# Changing a nanobody against NreC, one variant at a time

The target, oxygen regulatory protein NreC from Actinomycetes (possibly one domain of it): MATNDAVFSPRLAGFVLDAFSGSIDVASIDEDLDRLSQREREVMKLIARGYSYKEVAKELFISIKTVETHVSSVLRKLQLSNRYQLTKWATDRKLV

The starting nanobody, numbered sequentially rather than by an antibody scheme: EVQLVESGGGLVQAGGSLRLSCVASGIITGSYLMAWYRQPPGNERDWVATIAGSKTKYADSVKGRFTVSRDNAKNTLYLQMNSLEPEDTATYYCWDRLFNIWGQGTLVTVSS

Here is the predicted structure of the unmutated complex.
Amino acid sequence: MATNDAVFSPRLAGFVLDAFSGSIDVASIDEDLDRLSQREREVMKLIARGYSYKEVAKELFISIKTVETHVSSVLRKLQLSNRYQLTKWATDRKLV
Amino acid sequence: EVQLVESGGGLVQAGGSLRLSCVASGIITGSYLMAWYRQPPGNERDWVATIAGSKTKYADSVKGRFTVSRDNAKNTLYLQMNSLEPEDTATYYCWDRLFNIWGQGTLVTVSS
């Protein structure tokens, strides 16, 4: 039920998981993830796990150019400068 | 398309056991943080258990009776439920944090 799902927000789920993060506010993580599309989250996951752009493209059945576009969008939305900062960001937040 | 599908629910006598499965399909490859929730009839959806990497956490009401685990090769999250009580009656849902998606749920009914 969509109304019940809205009341049962993933942000509340993230709140009960704060013991895993220690130093990072779980609610802040949920807000950052809300900015990303599903495809952007897939690209972020693979990049943070060390996949090259070519490997990401192969895994997701998209072009390398499309991967670059998604990475650029993710970096902009998260206010990060490069893929290494993205990897650290995702790892610190237990997303990968 | 990324989807979660729960299964394994059913009718069980108090004191019994069930194992729930949540299969991830689509492009979810090795999610880091997943959780189980449950919604008792007429009530809010409550947190049950979380797995993050190799670490697990449980709601107080299920500690010692429920065990969350996963098989990354099968993209499957499990919930082993032992010593079931009527209060455990609920629709059980799995959730993936990174994709913020839920399964359709699987009904567990525990009779006295």
């Amino acid at each position: 039920m969509a109304t019940n799902d809205a009341v049962f927000s993933p942000r509340l789920a993230g709140f009960v998981l704060d013991a895993f993060s220690g130093s990072i506010d779980v609610a802040s993580i949920d807000e950052d993830l809300d900015r990303l599309s599903q495809r952007e989250r897939e690209v972020m996951k693979l990049i943070a796990r060390g996949y090259s752009y070519k490997e990401v493209a192969k895994e997701l059945f998209i072009s390398i150019k499309t991967v670059e576009t998604h990475v650029s969008s993710v970096l902009r939305k998260l206010q990060l400068s490069n893929r290494y900062q993205l990897t650290k960001w995702a790892t610190d937040r237990k997303l990968v | 398309e990324v989807q979660l599908v729960e299964s394994g629910g059913g009718l069980v006598q108090a004191g019994g056991s069930l194992r729930l499965s949540c299969v991830a399909s689509g492009i979810i490859t090795g999610s880091y943080l997943m959780a189980w929730y449950r919604q008792p009839p007429g009530n809010e959806r409550d947190w049950v258990a979380t797995i993050a990497g190799s670490k697990t956490k449980y709601a107080d009401s299920v500690k010692g009776r429920f065990t969350v685990s996963r098989d990354n090769a099968k993209n499957t999250l499990y919930l082993q439920m032992n010593s079931l009580e009527p209060e455990d009656t609920a629709t059980y849902y799995c959730w993936d944090r990174l994709f913020n998606i839920w399964g359709q749920g699987t009904l567990v009914t525990v009779s006295s």

All structures and binding outcomes here were computed, and none was measured.

## 1. F99M

The nanobody's F99, in CDR3, lay against the target's Q38, R41 and E42. With F99M, the prediction came out about level with the parent, the best design so far, which was kept. Methionine reached the same residues, suggesting that a flexible nonpolar chain could stand in for the ring.

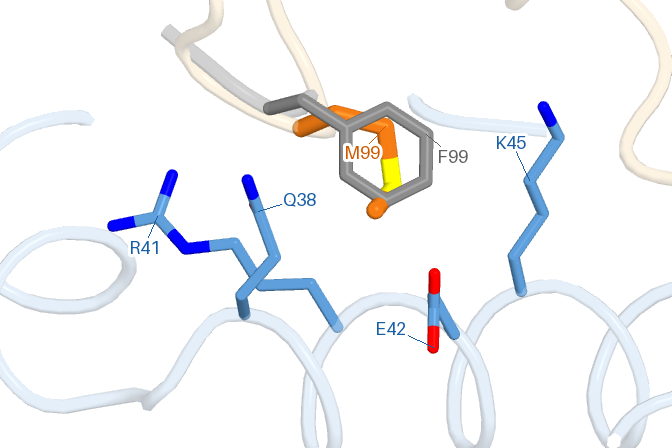
F99M near target Q38, R41, E42 and K45, with the old side chain gray, the new one orange and target residues blue. Only one of the repeated predictions is pictured each time, with dashes for its possible hydrogen bonds; only those that persist from model to model count as bonds in the text.

## 2. Y32R

Y32R replaced a CDR1 tyrosine resting on the target's terminal K94, L95 and V96. The variant fell far behind in the prediction and had no reliable pose. Trading the ring for a positive charge near K94 may have carried a cost that nothing in this parent offset.

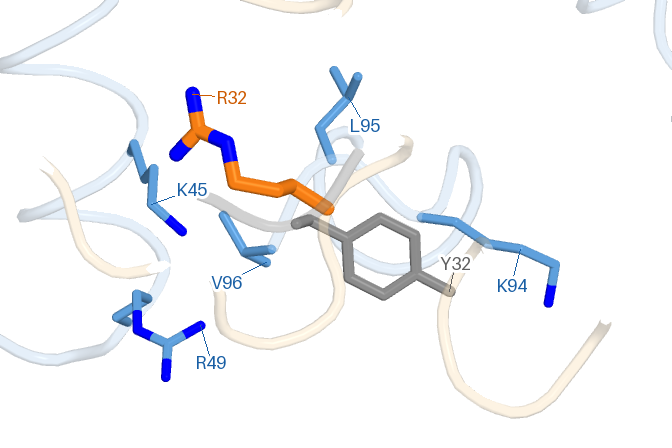
Y32R with target K45, R49, K94, L95 and V96.

## 3. T50L/W95Y/R97W/N100W

In the parent, T50 touched target F20, W95 touched A13, and N100 grazed P10 and R41. Nanobody R97 formed a salt bridge with target D30 and leaned on L95. The combination came out far behind in the prediction, with no dependable placement. Removing the salt bridge was one plausible cause among several.

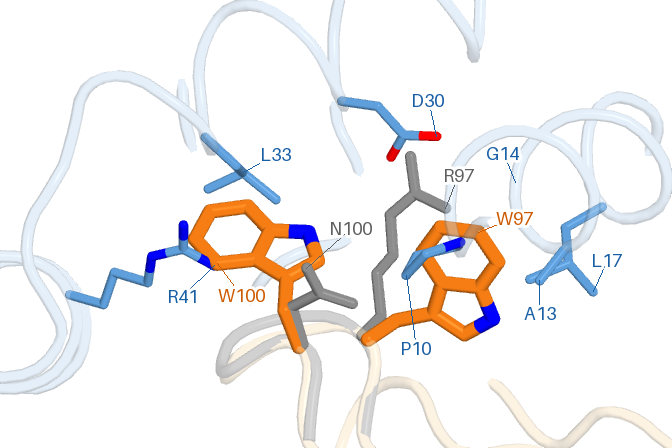
R97W and N100W laid onto the parent's pose, near target P10, D30, L33 and R41.

## 4. I27E/T50K/T56V/L98G

Nanobody I27 met target L60, while T50 and, faintly, T56 met F20. The backbone of L98 hydrogen-bonded to target R41, and the residue also lay against K45. The prediction put this variant far behind, without a credible complex. Charges at nonpolar contacts and the loss of the leucine side chain could each have contributed.

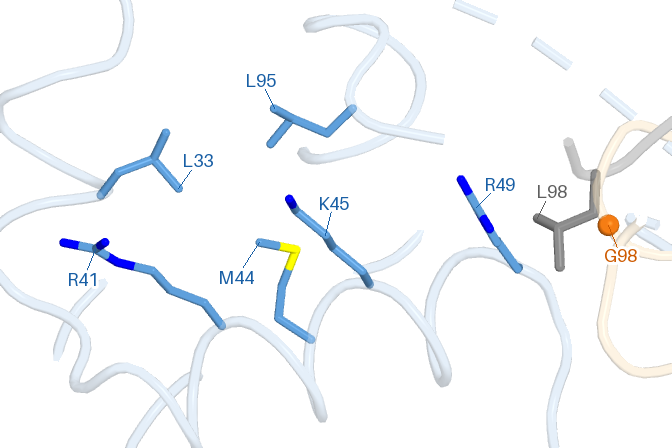
L98G with target L33, R41, M44, K45 and L95.

## 5. A52I

A52I enlarged a CDR2 residue that touched target F20. It came out ahead in the prediction and became the parent. The isoleucine only brushed target K94, so its direct contacts did not explain the gain.

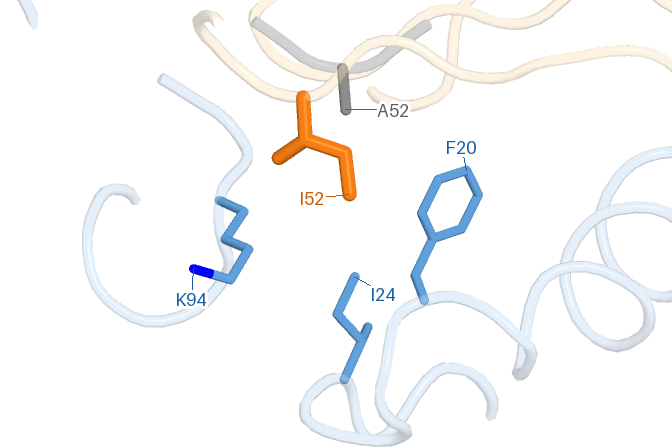
A52I with target F20, I24 and K94.

## 6. Y32F/I52D/K57Y/W95H

In the new parent, Y32 lay against target K94 and V96, I52 grazed K94, W95 rested on P10, and K57 had no consistent partner. This set landed far behind in the prediction and could not be placed reliably. Making position 52 charged or shrinking W95 may have hurt, but neither was tested alone.

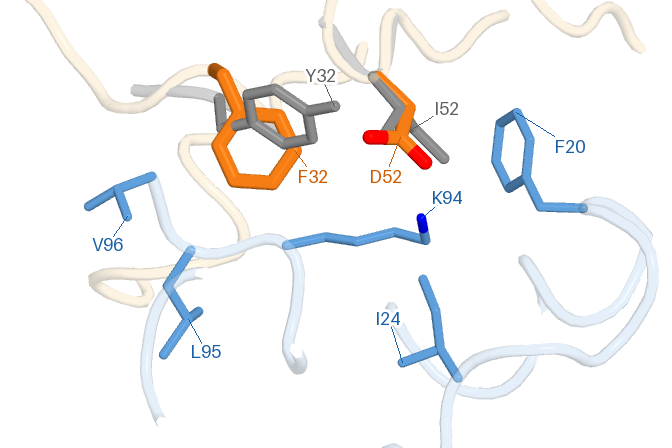
Y32F and I52D laid onto the parent's pose, near target F20, K94, L95 and V96.

## 7. Y32R

Y32R was now made alongside I52, replacing the tyrosine that touched target K94 and V96. The variant came out far behind in the prediction, with no trustworthy pose. Isoleucine at 52 was apparently not enough to accommodate the arginine.

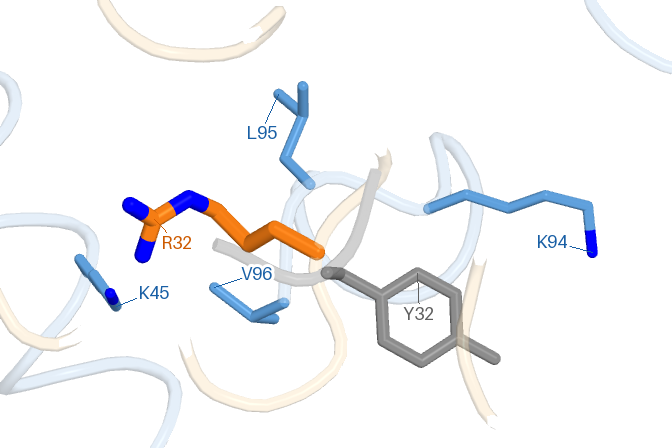
Y32R laid onto the parent's pose, near target K45, K94, L95 and V96.

## 8. S31N

S31N altered a CDR1 serine that just reached target K45. The prediction placed it behind the parent. The nanobody shifted, leaving N31 brushing target K94 and V96. Nanobody E1 gained a salt bridge to target R39 but approached the like-charged E42, and K55 reached F20. Meanwhile Y32 left target V96, L98 left L95, and F99 lost its backbone hydrogen bond to Q38. Those losses probably outweighed the gains.

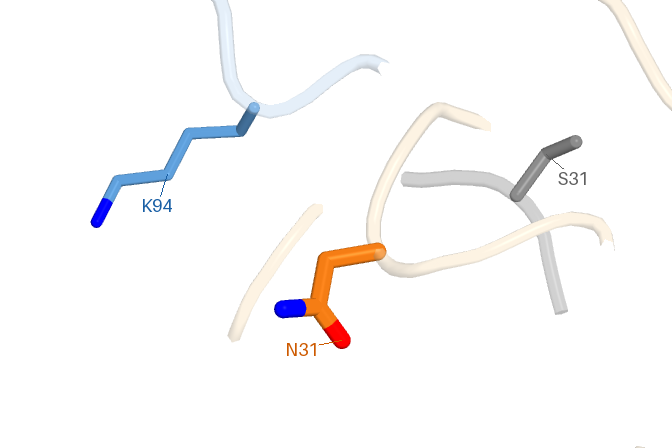
S31N near target K94, with the old nanobody laid onto the new pose.

## 9. N100E

The nanobody's N100 made only glancing contact with target P10, R11 and R41. N100E came out behind in the prediction. The glutamate formed salt bridges with both arginines but sat near target D34. Nanobody R97 also came close to target R11, and F99 stopped resting against Q38. Repulsion and lost packing may have cancelled the benefit of the bridges.

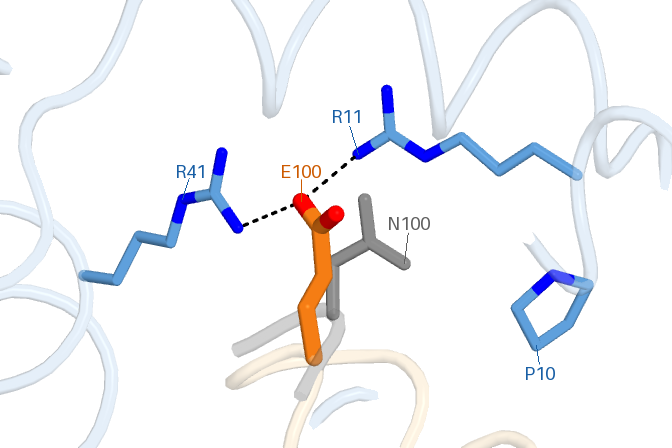
N100E with target P10, R11 and R41.

## 10. I28F/S31Q/K57M/L98V

Nanobody I28 and K57 had no lasting contacts, and S31 skimmed target K45. L98 lay against target K45 and L95, with a backbone hydrogen bond to R41. Together the changes came out far behind in the prediction.

In a shifted pose, F28 stayed unengaged, Q31 grazed target K94 and V96, M57 met F15 and V16, and I27 gained L46 and E59. V98 kept the hydrogen bond but lost leucine's packing, and Y32 left target V96. The shorter valine was a reasonable suspect, though not an isolated one.

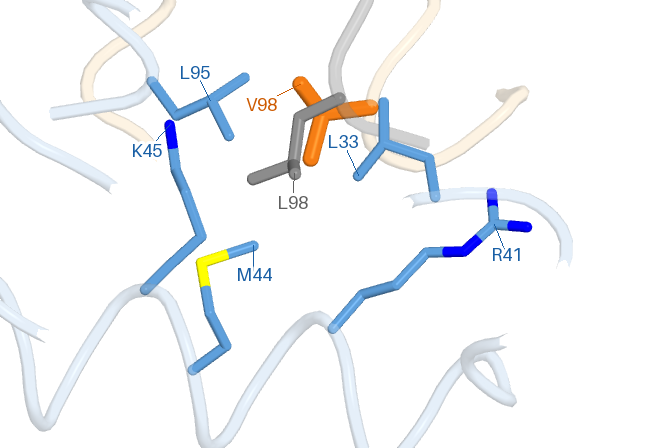
L98V with target L33, R41, M44, K45 and L95.

## 11. T50I/L98G/F99Y/N100Q

Nanobody T50 had no regular partner, and N100 grazed target P10, R11 and R41. L98 and F99 together covered target Q38, R41, E42, K45 and L95. The variant finished far behind in the prediction, with no convincing pose. Glycine removed a nonpolar contact and probably loosened CDR3, though the other changes may have mattered too.

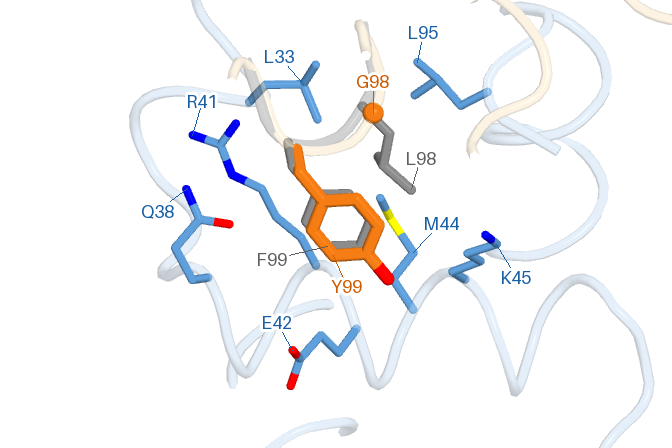
F99Y and L98G laid onto the parent's pose, near target Q38, R41, E42, K45 and L95.

## 12. G30L/Y32R/G53D/N100E

The backbone of nanobody G30 hydrogen-bonded to target K45, and Y32 lay against K94 and V96. G53 had no steady partner, while N100 grazed target P10, R11 and R41. This variant came out ahead in the prediction and became the parent, with all its changes carried forward.

L30 kept the backbone bond, and D53 remained unengaged. R32 lay along target K94, despite their like charges, and V96, adding a hydrogen bond to the V96 backbone. E100 bridged target R11 and R41 while still near D30 and D34, and nanobody R97 approached R11.

Y32R and N100E had each fallen behind alone, so their effects seemed to depend on context. Replacing the glycines may have steadied the loops, but no single change could be credited.

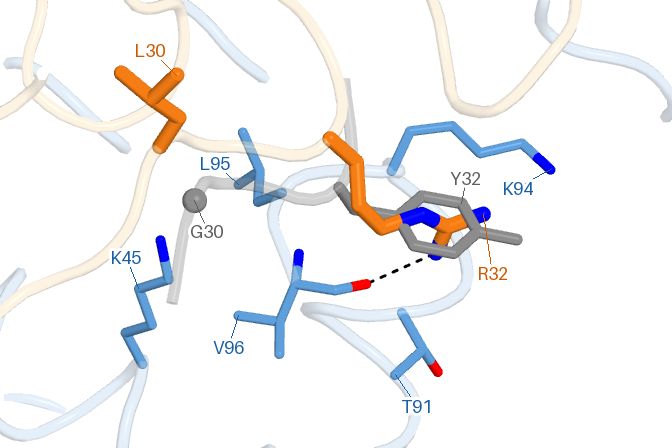
Y32R and G30L with target K45, T91, K94, L95 and V96.

## 13. L98D

L98D placed an acid where leucine had touched target K45 and L95 and bonded through its backbone to R41. The prediction left it far behind, with no reliable complex. Despite the positive charges nearby, the site seemed to need a nonpolar group, perhaps to cover L95 and the hydrocarbon stem of K45.

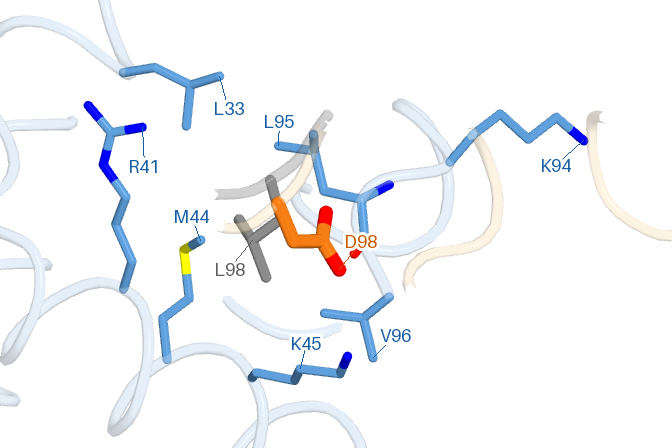
L98D laid onto the parent's pose, near target L33, R41, M44, K45 and L95.

## 14. T29I

CDR1's T29 hydrogen-bonded to target R49 and, through its backbone, to K45. T29I came out far behind in the prediction and lacked a dependable pose. Isoleucine branches like threonine but is larger and has no hydroxyl, so it probably forfeited the bond to R49.

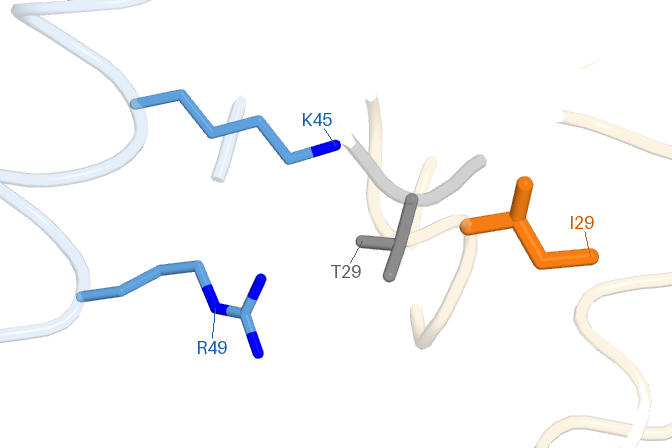
T29I laid onto the parent's pose, near target K45 and R49.

## 15. L98I

L98I moved the branch point of the leucine that contacted target R41, K45 and L95. The isomer came out behind in the prediction. It kept those contacts, and nanobody I52 gained target F20 while R32 eased away from K94's charge. However, framework Y37 lost its contact with target F8 and its hydrogen bond to the P10 backbone. The different shape may have nudged the whole nanobody.

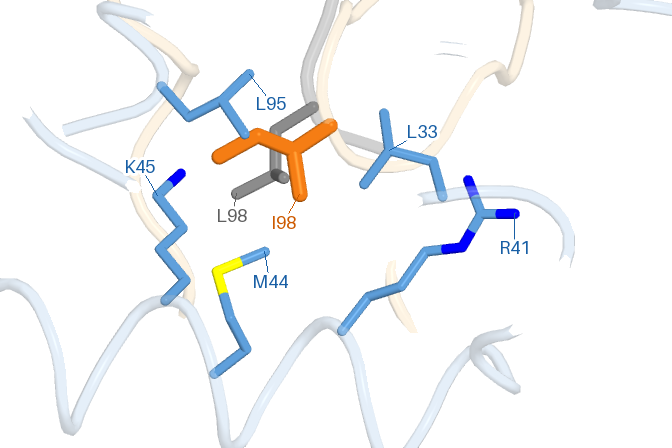
L98I with target L33, R41, M44, K45 and L95.

## 16. F99W

Nanobody F99 lay against target R41, E42 and K45, with a backbone hydrogen bond to Q38. F99W dropped far behind in the prediction, and no credible pose emerged. Since methionine had been tolerated in an earlier parent, the rigid double ring was probably too bulky.

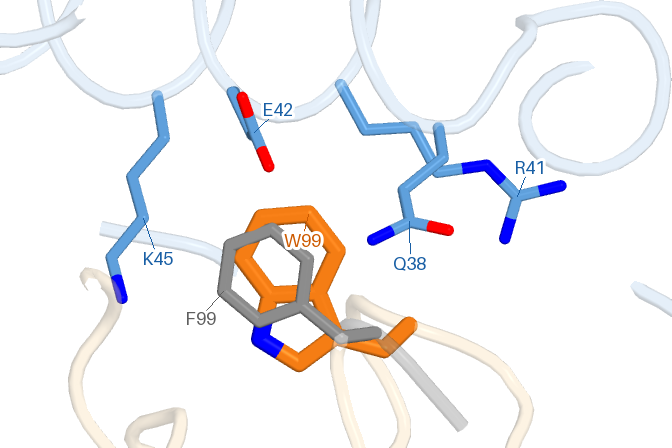
F99W with target Q38, R41, E42 and K45.

## 17. T50A/R97K/E100S/I101Y

Nanobody T50 touched target L17, and I101 grazed Q38. R97 formed a salt bridge with target D30, as E100 did with R11 and R41. The variant came out far behind in the prediction and could not be placed with confidence. Serine cannot form salt bridges, and lysine may not reproduce arginine's geometry, but the causes could not be separated.

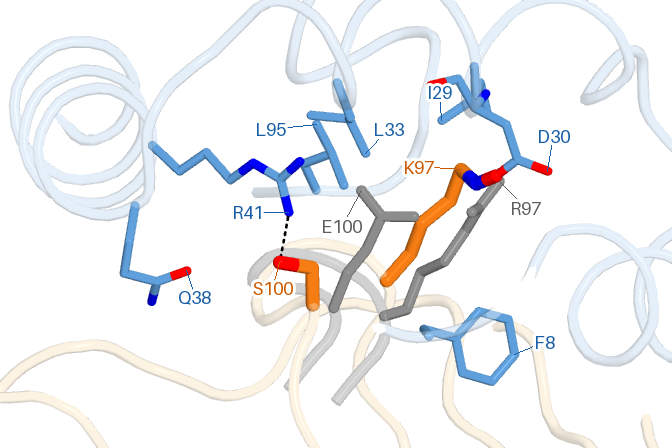
R97K and E100S with target D30, L33, Q38, R41 and L95.

## What the predictions favor against NreC

Variant 12 was the best design, carrying G30L/Y32R/A52I/G53D/N100E. It came out far ahead of the start in the prediction, with a moderately confident interface.

Its sequence: EVQLVESGGGLVQAGGSLRLSCVASGIITLSRLMAWYRQPPGNERDWVATIIDSKTKYADSVKGRFTVSRDNAKNTLYLQMNSLEPEDTATYYCWDRLFEIWGQGTLVTVSS

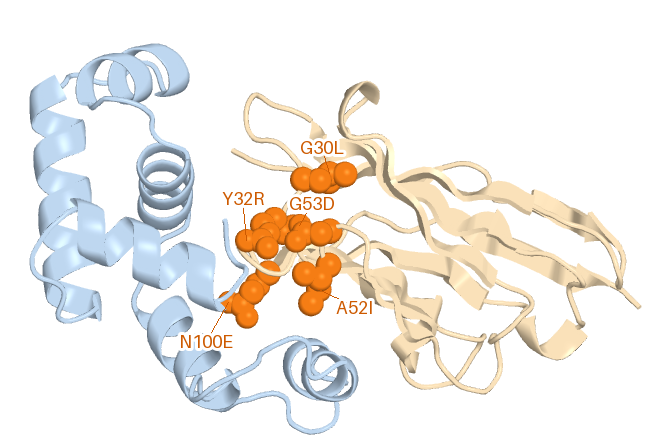
The whole final complex, with the target pale blue, the nanobody pale orange and the changed side chains as orange spheres.

In CDR3, the predictions favor leucine at 98 against target K45 and L95, and phenylalanine at 99 along R41, E42 and K45, where methionine may also serve. Nanobody R97 paired with target D30 and E100 with R11 and R41, although the separate value of these salt bridges remained uncertain.

In CDR1, they favor threonine at 29, hydrogen-bonded to target R49, and serine over asparagine at 31. In CDR2, they prefer isoleucine to alanine at 52, which ended up against target A19 and K94. Nanobody Y37, R45, W47, W95 and W102 covered the target's largely nonpolar F8, P10, A13 and V16, though none was changed alone.

The predictions argue against an acid or isoleucine at 98, tryptophan at 99 and isoleucine at 29. They also argue against introducing R32 or E100 alone: those residues were favored only together and in the company of L30 and D53.